# Designing a nanobody against bacterial adenylate kinase

Target, bacterial adenylate kinase: MTLRRSDFIRTVILGNGGSGKSWLSERLAGIAGAEATDMDLIHWVPGGYNVRRDPAIAIAMVRDCAAGERWIIEGVYGWLAQEVLPRATALILLDIPDDECVANVKARGLRRGGDETAQADLVQWVSEYRIRRNANSFAAHEQAFQRFAGAKFRLKSRGEMASLLDAAKDE

Starting nanobody, numbered sequentially along its chain: QLQLVESGGGLVQAGGSMRLSCAASGFTLSNGVGWHRQAPGKQRELVAKIFYRTTYYDDSVKGRFTISRDNTKNTVYLQMNSLKVEDTAVYYCAAGDAFGPPGDEYWGQGTQVTVSS

Co-folded model of the target and the binder:
Amino acid sequence: MTLRRSDFIRTVILGNGGSGKSWLSERLAGIAGAEATDMDLIHWVPGGYNVRRDPAIAIAMVRDCAAGERWIIEGVYGWLAQEVLPRATALILLDIPDDECVANVKARGLRRGGDETAQADLVQWVSEYRIRRNANSFAAHEQAFQRFAGAKFRLKSRGEMASLLDAAKDE
Amino acid sequence: QLQLVESGGGLVQAGGSMRLSCAASGFTLSNGVGWHRQAPGKQRELVAKIFYRTTYYDDSVKGRFTISRDNTKNTVYLQMNSLKVEDTAVYYCAAGDAFGPPGDEYWGQGTQVTVSS
């Protein structure tokens, strides 16, 4: 696999909650000279993780984020990713074991004023990533990965994420 | 066959109680299920939903209605107490991922609830 810094000028990062999407996107954005966008901020109305944005508005927002020359868009929302994949130069799938993702979510604890019931529900949802069969599942992310024609990378560990960043710096 | 089947509707006097059931066939109810209702001449509105353990209730039913789930029977329930004439509607069960778009939901055919004065 030939890796070039220019592969990442328009990048989609897909993966489970707790897989390291934000960690990777922030660092890759610096290398690629791109702005990183978290799909959670598109999917949810501001003020927490409990009110879903109107889907038509969410689609318009993600398309606006992808209209420019340089961007990184990361999330679990395969249905939003489909709207921007045609313009993407790279697709990264964070294929991290669900047990590790669960552990990472638990280690973060309650964030941004969340409650313990909402945290427990998130942990359970993360644990089911490979079980569910909707647009936000491993199966859907895998299908998007197989169909993507540009540069694509399956990363199975934090170490592989770090290696990708090192290689992208060096060109 | 992927189906949601509502049952338990009917006629009830104001102040009475009723329990609706929503059973899934051909797939497992998982993380997101809700009850919606549509009164004559009104738009369909969310009444209650459950996402794993987190529940939501519309203000008009809070304290009177209770949503619950029995995963061993692949069934979700809506217990309706202190019923009012304004609760008269067709009640629909909808199942889907709370993180997905609304159009990915499976819907039942509905069950009529009529509250007489």
């Amino acid at each position: 696999m030939t890796l070039r810094r220019s592969d990442f000028i328009r990048t989609v990062i897909l993966g489970n909650g707790g897989s390291g999407k934000s960690w990777l996107s922030e660092r890759l954005a610096g290398i690629a000279g791109a702005e990183a966008t978290d799909m959670d901020l598109i999917h949810w109305v501001p003020g927490g993780y409990n009110v879903r944005r109107d889907p038509a508005i969410a689609i318009a927002m993600v398309r606006d984020c992808a209209a420019g020359e340089r961007w990184i868009i990361e999330g679990v929302y395969g249905w939003l990713a489909q709207e921007v994949l045609p313009r993407a130069t790279a697709l990264i799938l964070l294929d991290i074991p669900d047990d590790e993702c669960v552990a990472n979510v638990k280690a973060r604890g309650l964030r941004r004023g969340g409650d313990e019931t909402a945290q427990a529900d998130l942990v359970q949802w993360v644990s089911e990533y490979r079980i569910r069969r909707n647009a936000n599942s491993f199966a859907a992310h895998e299908q998007a990965f197989q169909r993507f024609a540009g540069a694509k990378f399956r990363l199975k560990s934090r170490g592989e994420m770090a290696s990708l960043l090192d290689a992208a710096k060096d060109e | 066959q992927l189906q949601l089947v509502e049952s338990g509707g009917g006629l009830v006097q104001a102040g009475g109680s009723m329990r609706l059931s929503c059973a899934a066939s051909g797939f497992t109810l998982s993380n997101g299920v809700g009850w919606h209702r549509q009164a004559p001449g009104k738009q369909r509105e969310l009444v209650a939903k459950i996402f794993y353990r987190t529940t939501y209730y519309d203000d008009s039913v809070k304290g009177r209605f209770t949503i619950s789930r029995d995963n061993t029977k692949n069934t979700v329930y809506l217990q309706m107490n202190s019923l009012k004439v304004e609760d008269t509607a067709v009640y629909y069960c909808a199942a889907g991922d709370a993180f997905g778009p609304p159009g990915d939901e499976y819907w039942g055919q509905g069950t009529q609830v009529t509250v007489s004065s």

All structures and binding outcomes here are computed predictions, and none is measured in an assay.

## The binder's CDR2 and CDR3 loops

The first parent is the starting design, which has no reliable position on the target. Which binds more strongly, this parent or a variant with F51G and Y52F in CDR2?

Prediction: The parent binds more strongly. The variant lacks one aromatic ring and a hydroxyl group, but it cannot be placed reliably either, so contacts do not explain the difference.

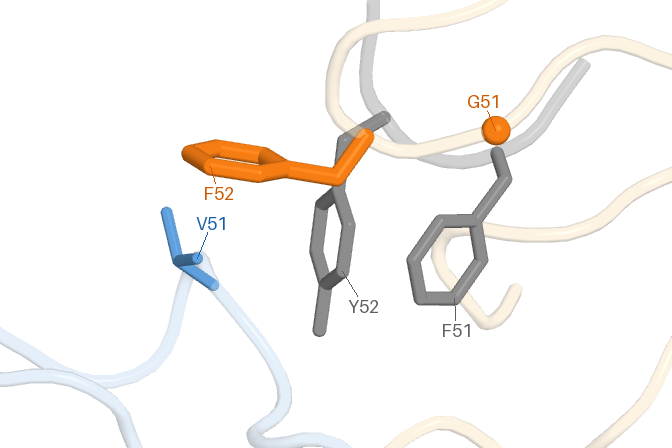
F51G and Y52F near target V51, with the parent laid onto the variant's pose; old side chains are gray, new ones orange and target residues blue. Each close-up shows one of several predicted models, with close polar atoms joined by dashes; some don't hold up in repeat predictions, and the text doesn't count them.

Does T54H, which replaces a small CDR2 residue with no established partner, reduce the binder's hold on the target?

Prediction: Yes, the hold is reduced. Histidine is bulkier than threonine, but the pose remains too uncertain to show whether size is the cause.

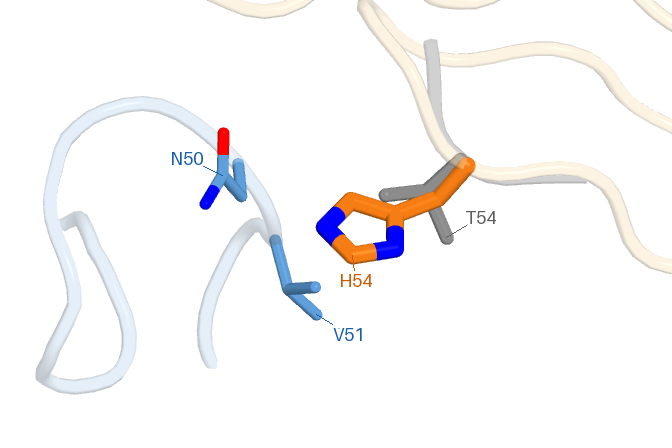
T54H near target N50 and V51, with the parent laid onto the variant's pose.

G100 and P102 in CDR3 also have no dependable contacts. Do G100W and P102D together raise binding?

Prediction: They don't; they lower it. Replacing glycine and proline can change which shapes a loop adopts, but no clear interface emerges to explain the loss.

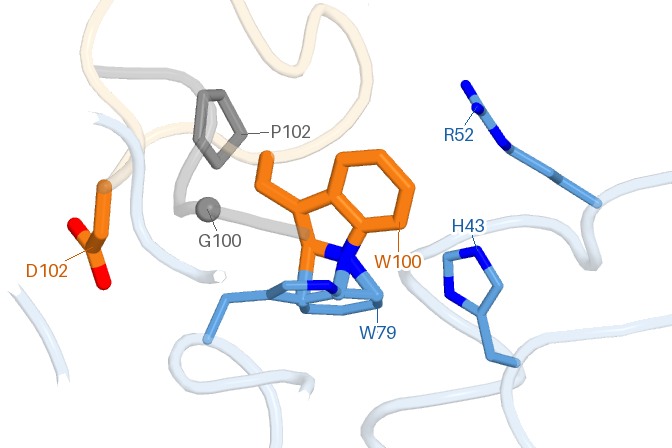
G100W and P102D near target H43, R52 and W79, with the parent overlaid on the variant's pose.

Would Y52W in CDR2 and A98D in CDR3, both at positions with undefined contacts, hurt the binder's grip?

Prediction: Yes, they would weaken binding. The variant has no settled pose, and the effect of the larger ring cannot be separated from that of the added charge.

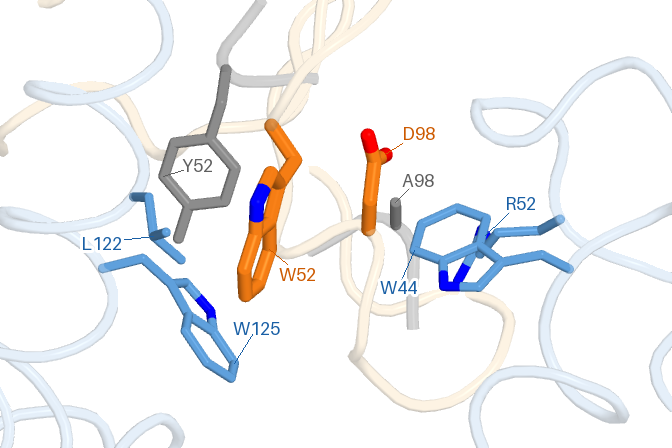
Y52W and A98D with target W44, R52, L122 and W125, the parent overlaid on the variant's pose.

D97E lengthens an acidic CDR3 side chain whose partners are unknown. Which binds more strongly, the variant or the parent?

Prediction: Neither; they look about equivalent. Placement stays uncertain, and keeping the charge may be why so little changes. The starting design remains the parent.

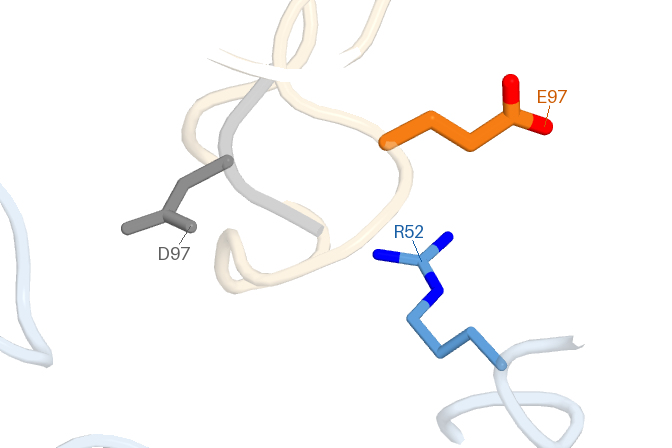
D97E near target R52, with the parent laid onto the variant's pose.

Neither G100 nor E105 in CDR3 has a defined partner. Do G100Q and E105D reduce the binder's hold?

Prediction: No, the hold becomes firmer, and the binder takes up a well-defined pose. Its Q100 rests against target N134, hydrogen bonds to target N136 and makes a backbone hydrogen bond to target R52. Binder D105 forms a salt bridge with that same arginine.

An amide among asparagines and an acid beside an arginine plausibly help anchor CDR3, although neither mutation can be credited alone. Both are carried forward in the new parent.

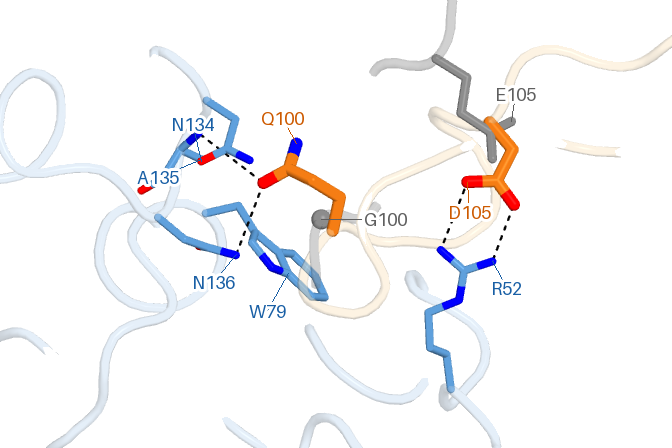
G100Q and E105D with target R52, W79, N134, A135 and N136.

## Around target N50 and W125

In CDR2, Y56 lies against N50 in a target loop. Does Y56D raise binding?

Prediction: It doesn't; it lowers it, and the pose becomes uncertain. Tyrosine offers a broad, flat surface for the target loop to rest on, which a short, charged aspartate probably cannot replace.

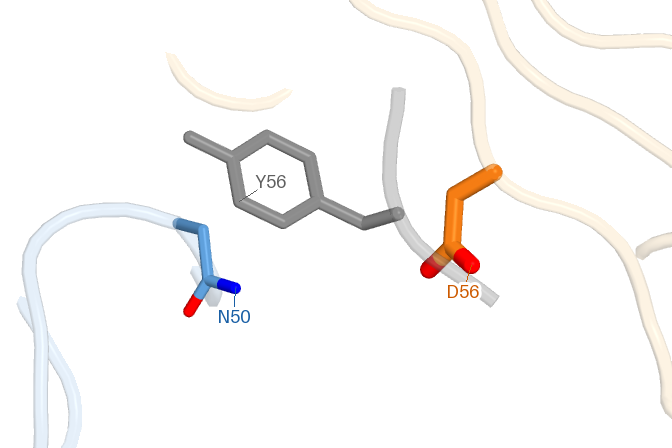
Y56D beside target N50.

K49 in CDR2 touches target N50 and hydrogen bonds to its backbone, while Q100 in CDR3 engages target R52, N134 and N136. Would K49N with Q100H hurt the grip?

Prediction: Yes, it would weaken binding greatly, leaving no dependable pose. Asparagine may be too short to reach the target backbone as lysine does, and histidine may not reproduce glutamine's hydrogen bonding. Either mutation, or both, could be responsible.

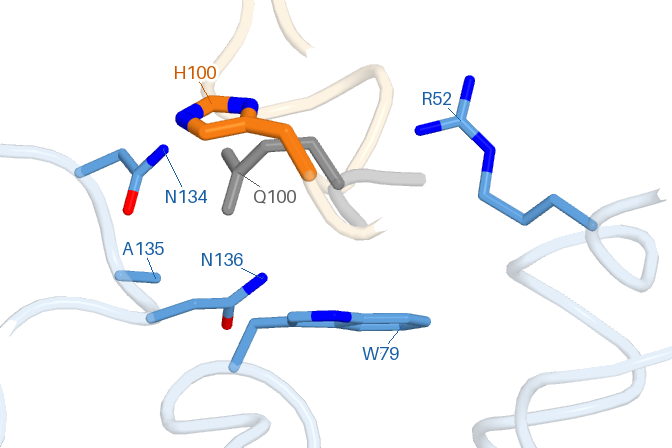
Q100H with target R52, W79, N134, A135 and N136.

Y52 in CDR2 lies along the target's helical residues D121, Q124, W125 and E128, with a hydrogen bond to E128. F99 in CDR3 nestles against target W44, Y77 and W125 and makes backbone hydrogen bonds to target W79 and N136. Which binds more strongly, the parent or a variant with Y52T and F99H?

Prediction: The parent, by a wide margin. The variant can no longer be placed with confidence. Threonine removes the ring that covers the helix, and histidine brings a smaller, more polar ring to an aromatic patch. Lost packing is a likely cause, though each mutation's share is unknown.

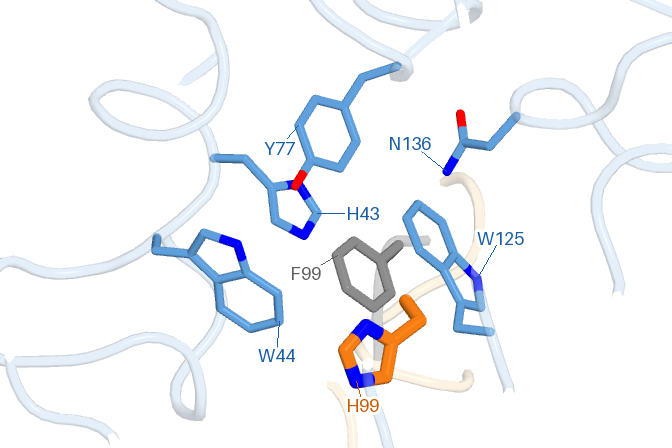
F99H with target H43, W44, Y77, W125 and N136.

## CDR3 near target H43, R52 and N134

Binder A98 makes a backbone hydrogen bond to H43, which sits in a target helix. Does A98P reduce the hold?

Prediction: No, the hold becomes much firmer. P98 keeps the same bond, while neighboring binder D97 loses its backbone hydrogen bond to target R52 and its hydrogen bond to target N134. The contacts therefore do not explain the gain.

Proline restricts backbone rotation, so it may hold CDR3 close to its bound shape and lower the cost of ordering the loop. A98P joins G100Q and E105D in the parent.

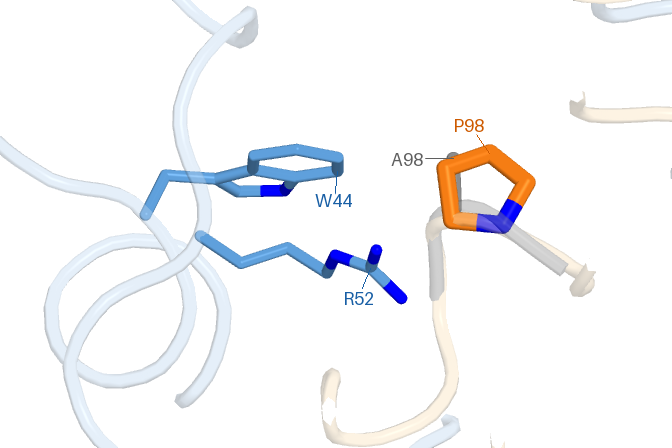
A98P with target W44 and R52.

In this parent, binder Q100 both touches and hydrogen bonds to target N134, and keeps its backbone bond to target R52. Does Q100E raise binding?

Prediction: It doesn't; it lowers it sharply. E100 retains the backbone bond and still touches target N134, but trades the hydrogen bond there for one to the backbone of target A135. Elsewhere, binder Y56 loses its packing against target N50, as does binder D97 against target W125.

Glutamate has nearly the shape of glutamine, but its charged side chain cannot donate a hydrogen bond. This asparagine-rich loop may prefer the neutral amide, and accommodating the acid may disturb the fit elsewhere.

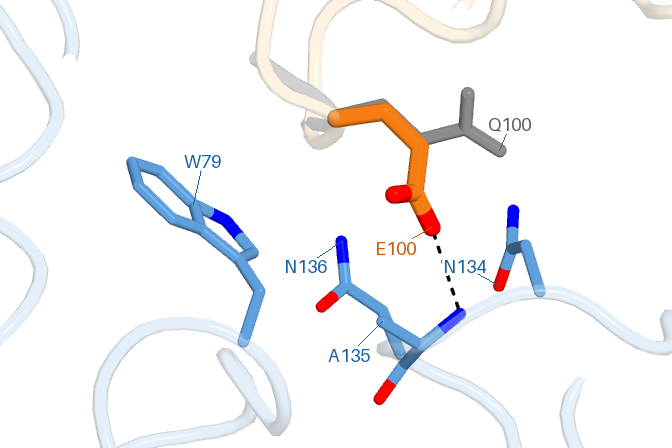
Q100E with target W79, N134, A135 and N136.

## CDR1 and the contacts along the target's helix and loops

S30 in CDR1 makes no lasting contact with the target. Would S30G hurt the binder's grip?

Prediction: No, it would improve it. G30 has no consistent partner either, so direct contacts offer no explanation. Glycine permits backbone angles that serine disfavors and might let CDR1 settle more comfortably. S30G is carried forward in the parent.

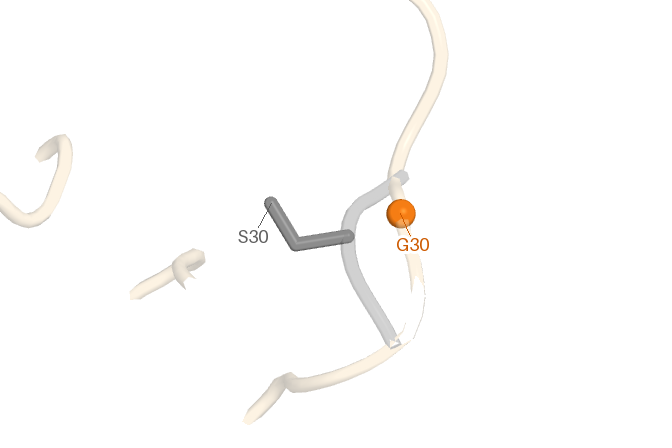
S30G, with no target residue near enough to be drawn.

T54 in CDR2 hydrogen bonds to target D121 through both its backbone and its side chain. P102 in CDR3 rests against target R52 and P55. Which binds more strongly, the parent or a variant with T54A and P102L?

Prediction: The parent binds far more strongly, and the variant has no reliable pose. Alanine lacks the hydroxyl that pairs with the target's aspartate, while leucine gives up proline's compact ring and backbone restraint. Either loss could matter, and this variant does not separate them.

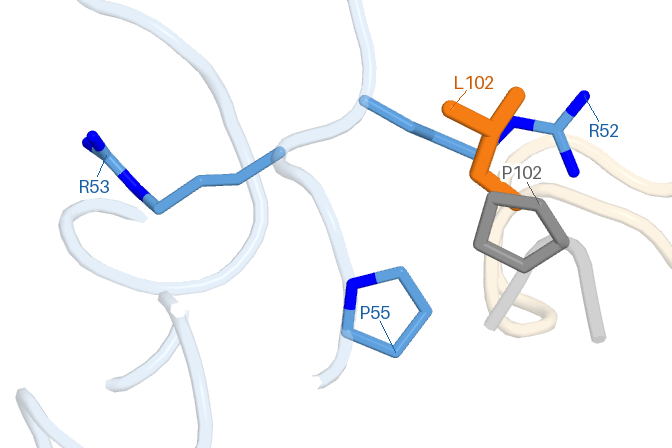
P102L with target R52, R53 and P55.

Y56 in CDR2 now lies against both N50 and V51 of the target. Does Y56N reduce the hold?

Prediction: Yes, the hold is greatly reduced. N56 only grazes target N50, and packing is lost between binder K49 and target N50 and between binder D97 and target W125. Binder D97 regains a backbone hydrogen bond to target R52, and binder Q100 a hydrogen bond to target N136, but these do not compensate.

Both neutral asparagine and charged aspartate fare poorly at position 56, which suggests that the shared problem is the missing ring.

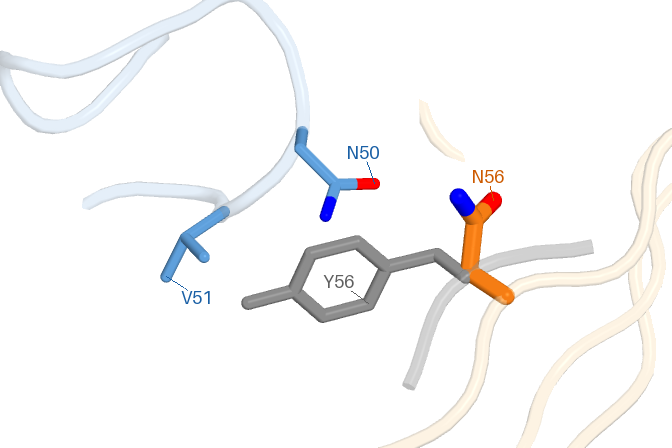
Y56N beside target N50 and V51.

Y52 in CDR2 covers target D121, Q124 and W125 and hydrogen bonds to target E128. Does Y52L raise binding?

Prediction: It doesn't; binding falls steeply. L52 merely brushes target D121, and its neighbors rearrange. Binder F51 leaves target D121 and W125 for target W44, and binder R53 loses its backbone bond to target D121. Binder N31 gains contact with that aspartate and a hydrogen bond to its backbone.

Hydrophobicity alone seems insufficient here. Tyrosine probably suits this helix because it combines a flat ring with a hydroxyl that reaches target E128. The losses with phenylalanine, tryptophan and threonine are compatible with this reading, though each comes with a second mutation.

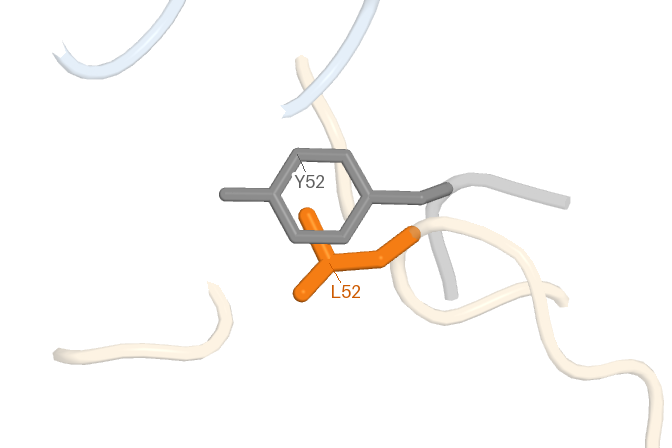
Y52L, with the parent laid onto the variant's pose and no target residue near enough to be drawn.

## The whole interface

The best design carries S30G, A98P, G100Q and E105D. It has a confidently modelled interface and is predicted to bind far better than the starting nanobody.

Final sequence: QLQLVESGGGLVQAGGSMRLSCAASGFTLGNGVGWHRQAPGKQRELVAKIFYRTTYYDDSVKGRFTISRDNTKNTVYLQMNSLKVEDTAVYYCAAGDPFQPPGDDYWGQGTQVTVSS

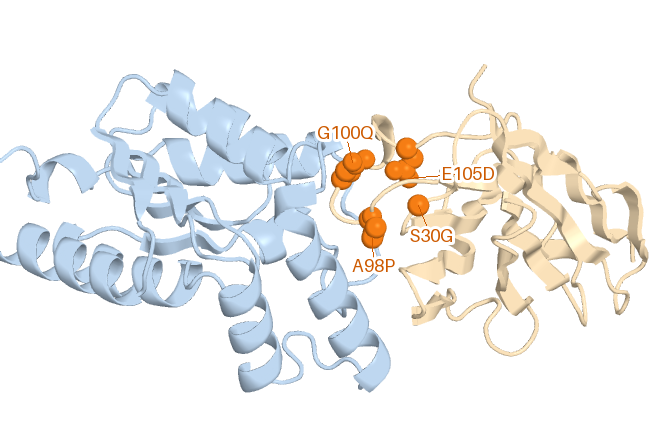
The final complex, with the target pale blue, the binder pale orange and the side chains that differ from the start as orange spheres.

Along the target helix from D121 to E128, the predictions favor aromatic packing supported by polar bonds. Binder F51 and Y52 supply the rings. Binder R53 forms a salt bridge with target D121 and a hydrogen bond to target Q124, while binder T54 offers that aspartate a hydroxyl. At target N50 and V51, the favored arrangement is a broad ring at binder position 56, with the long binder K49 reaching the target backbone.

In CDR3, the predictions favor proline at 98 and a neutral glutamine at 100. Binder F99 occupies the aromatic patch of target W44, Y77 and W125, and binder D97 also engages that last tryptophan. Binder P101 and P102 rest against target P55, and the acidic binder D105 pairs with target R52. Away from the contacts, glycine is favored over serine at binder position 30.

The clearest things to avoid for predicted binding are smaller, nonaromatic replacements for binder Y52 or Y56 and a negative charge at position 100. Binder K49, F51, T54, F99 and P102 also look worth keeping, although that evidence comes mostly from paired mutations.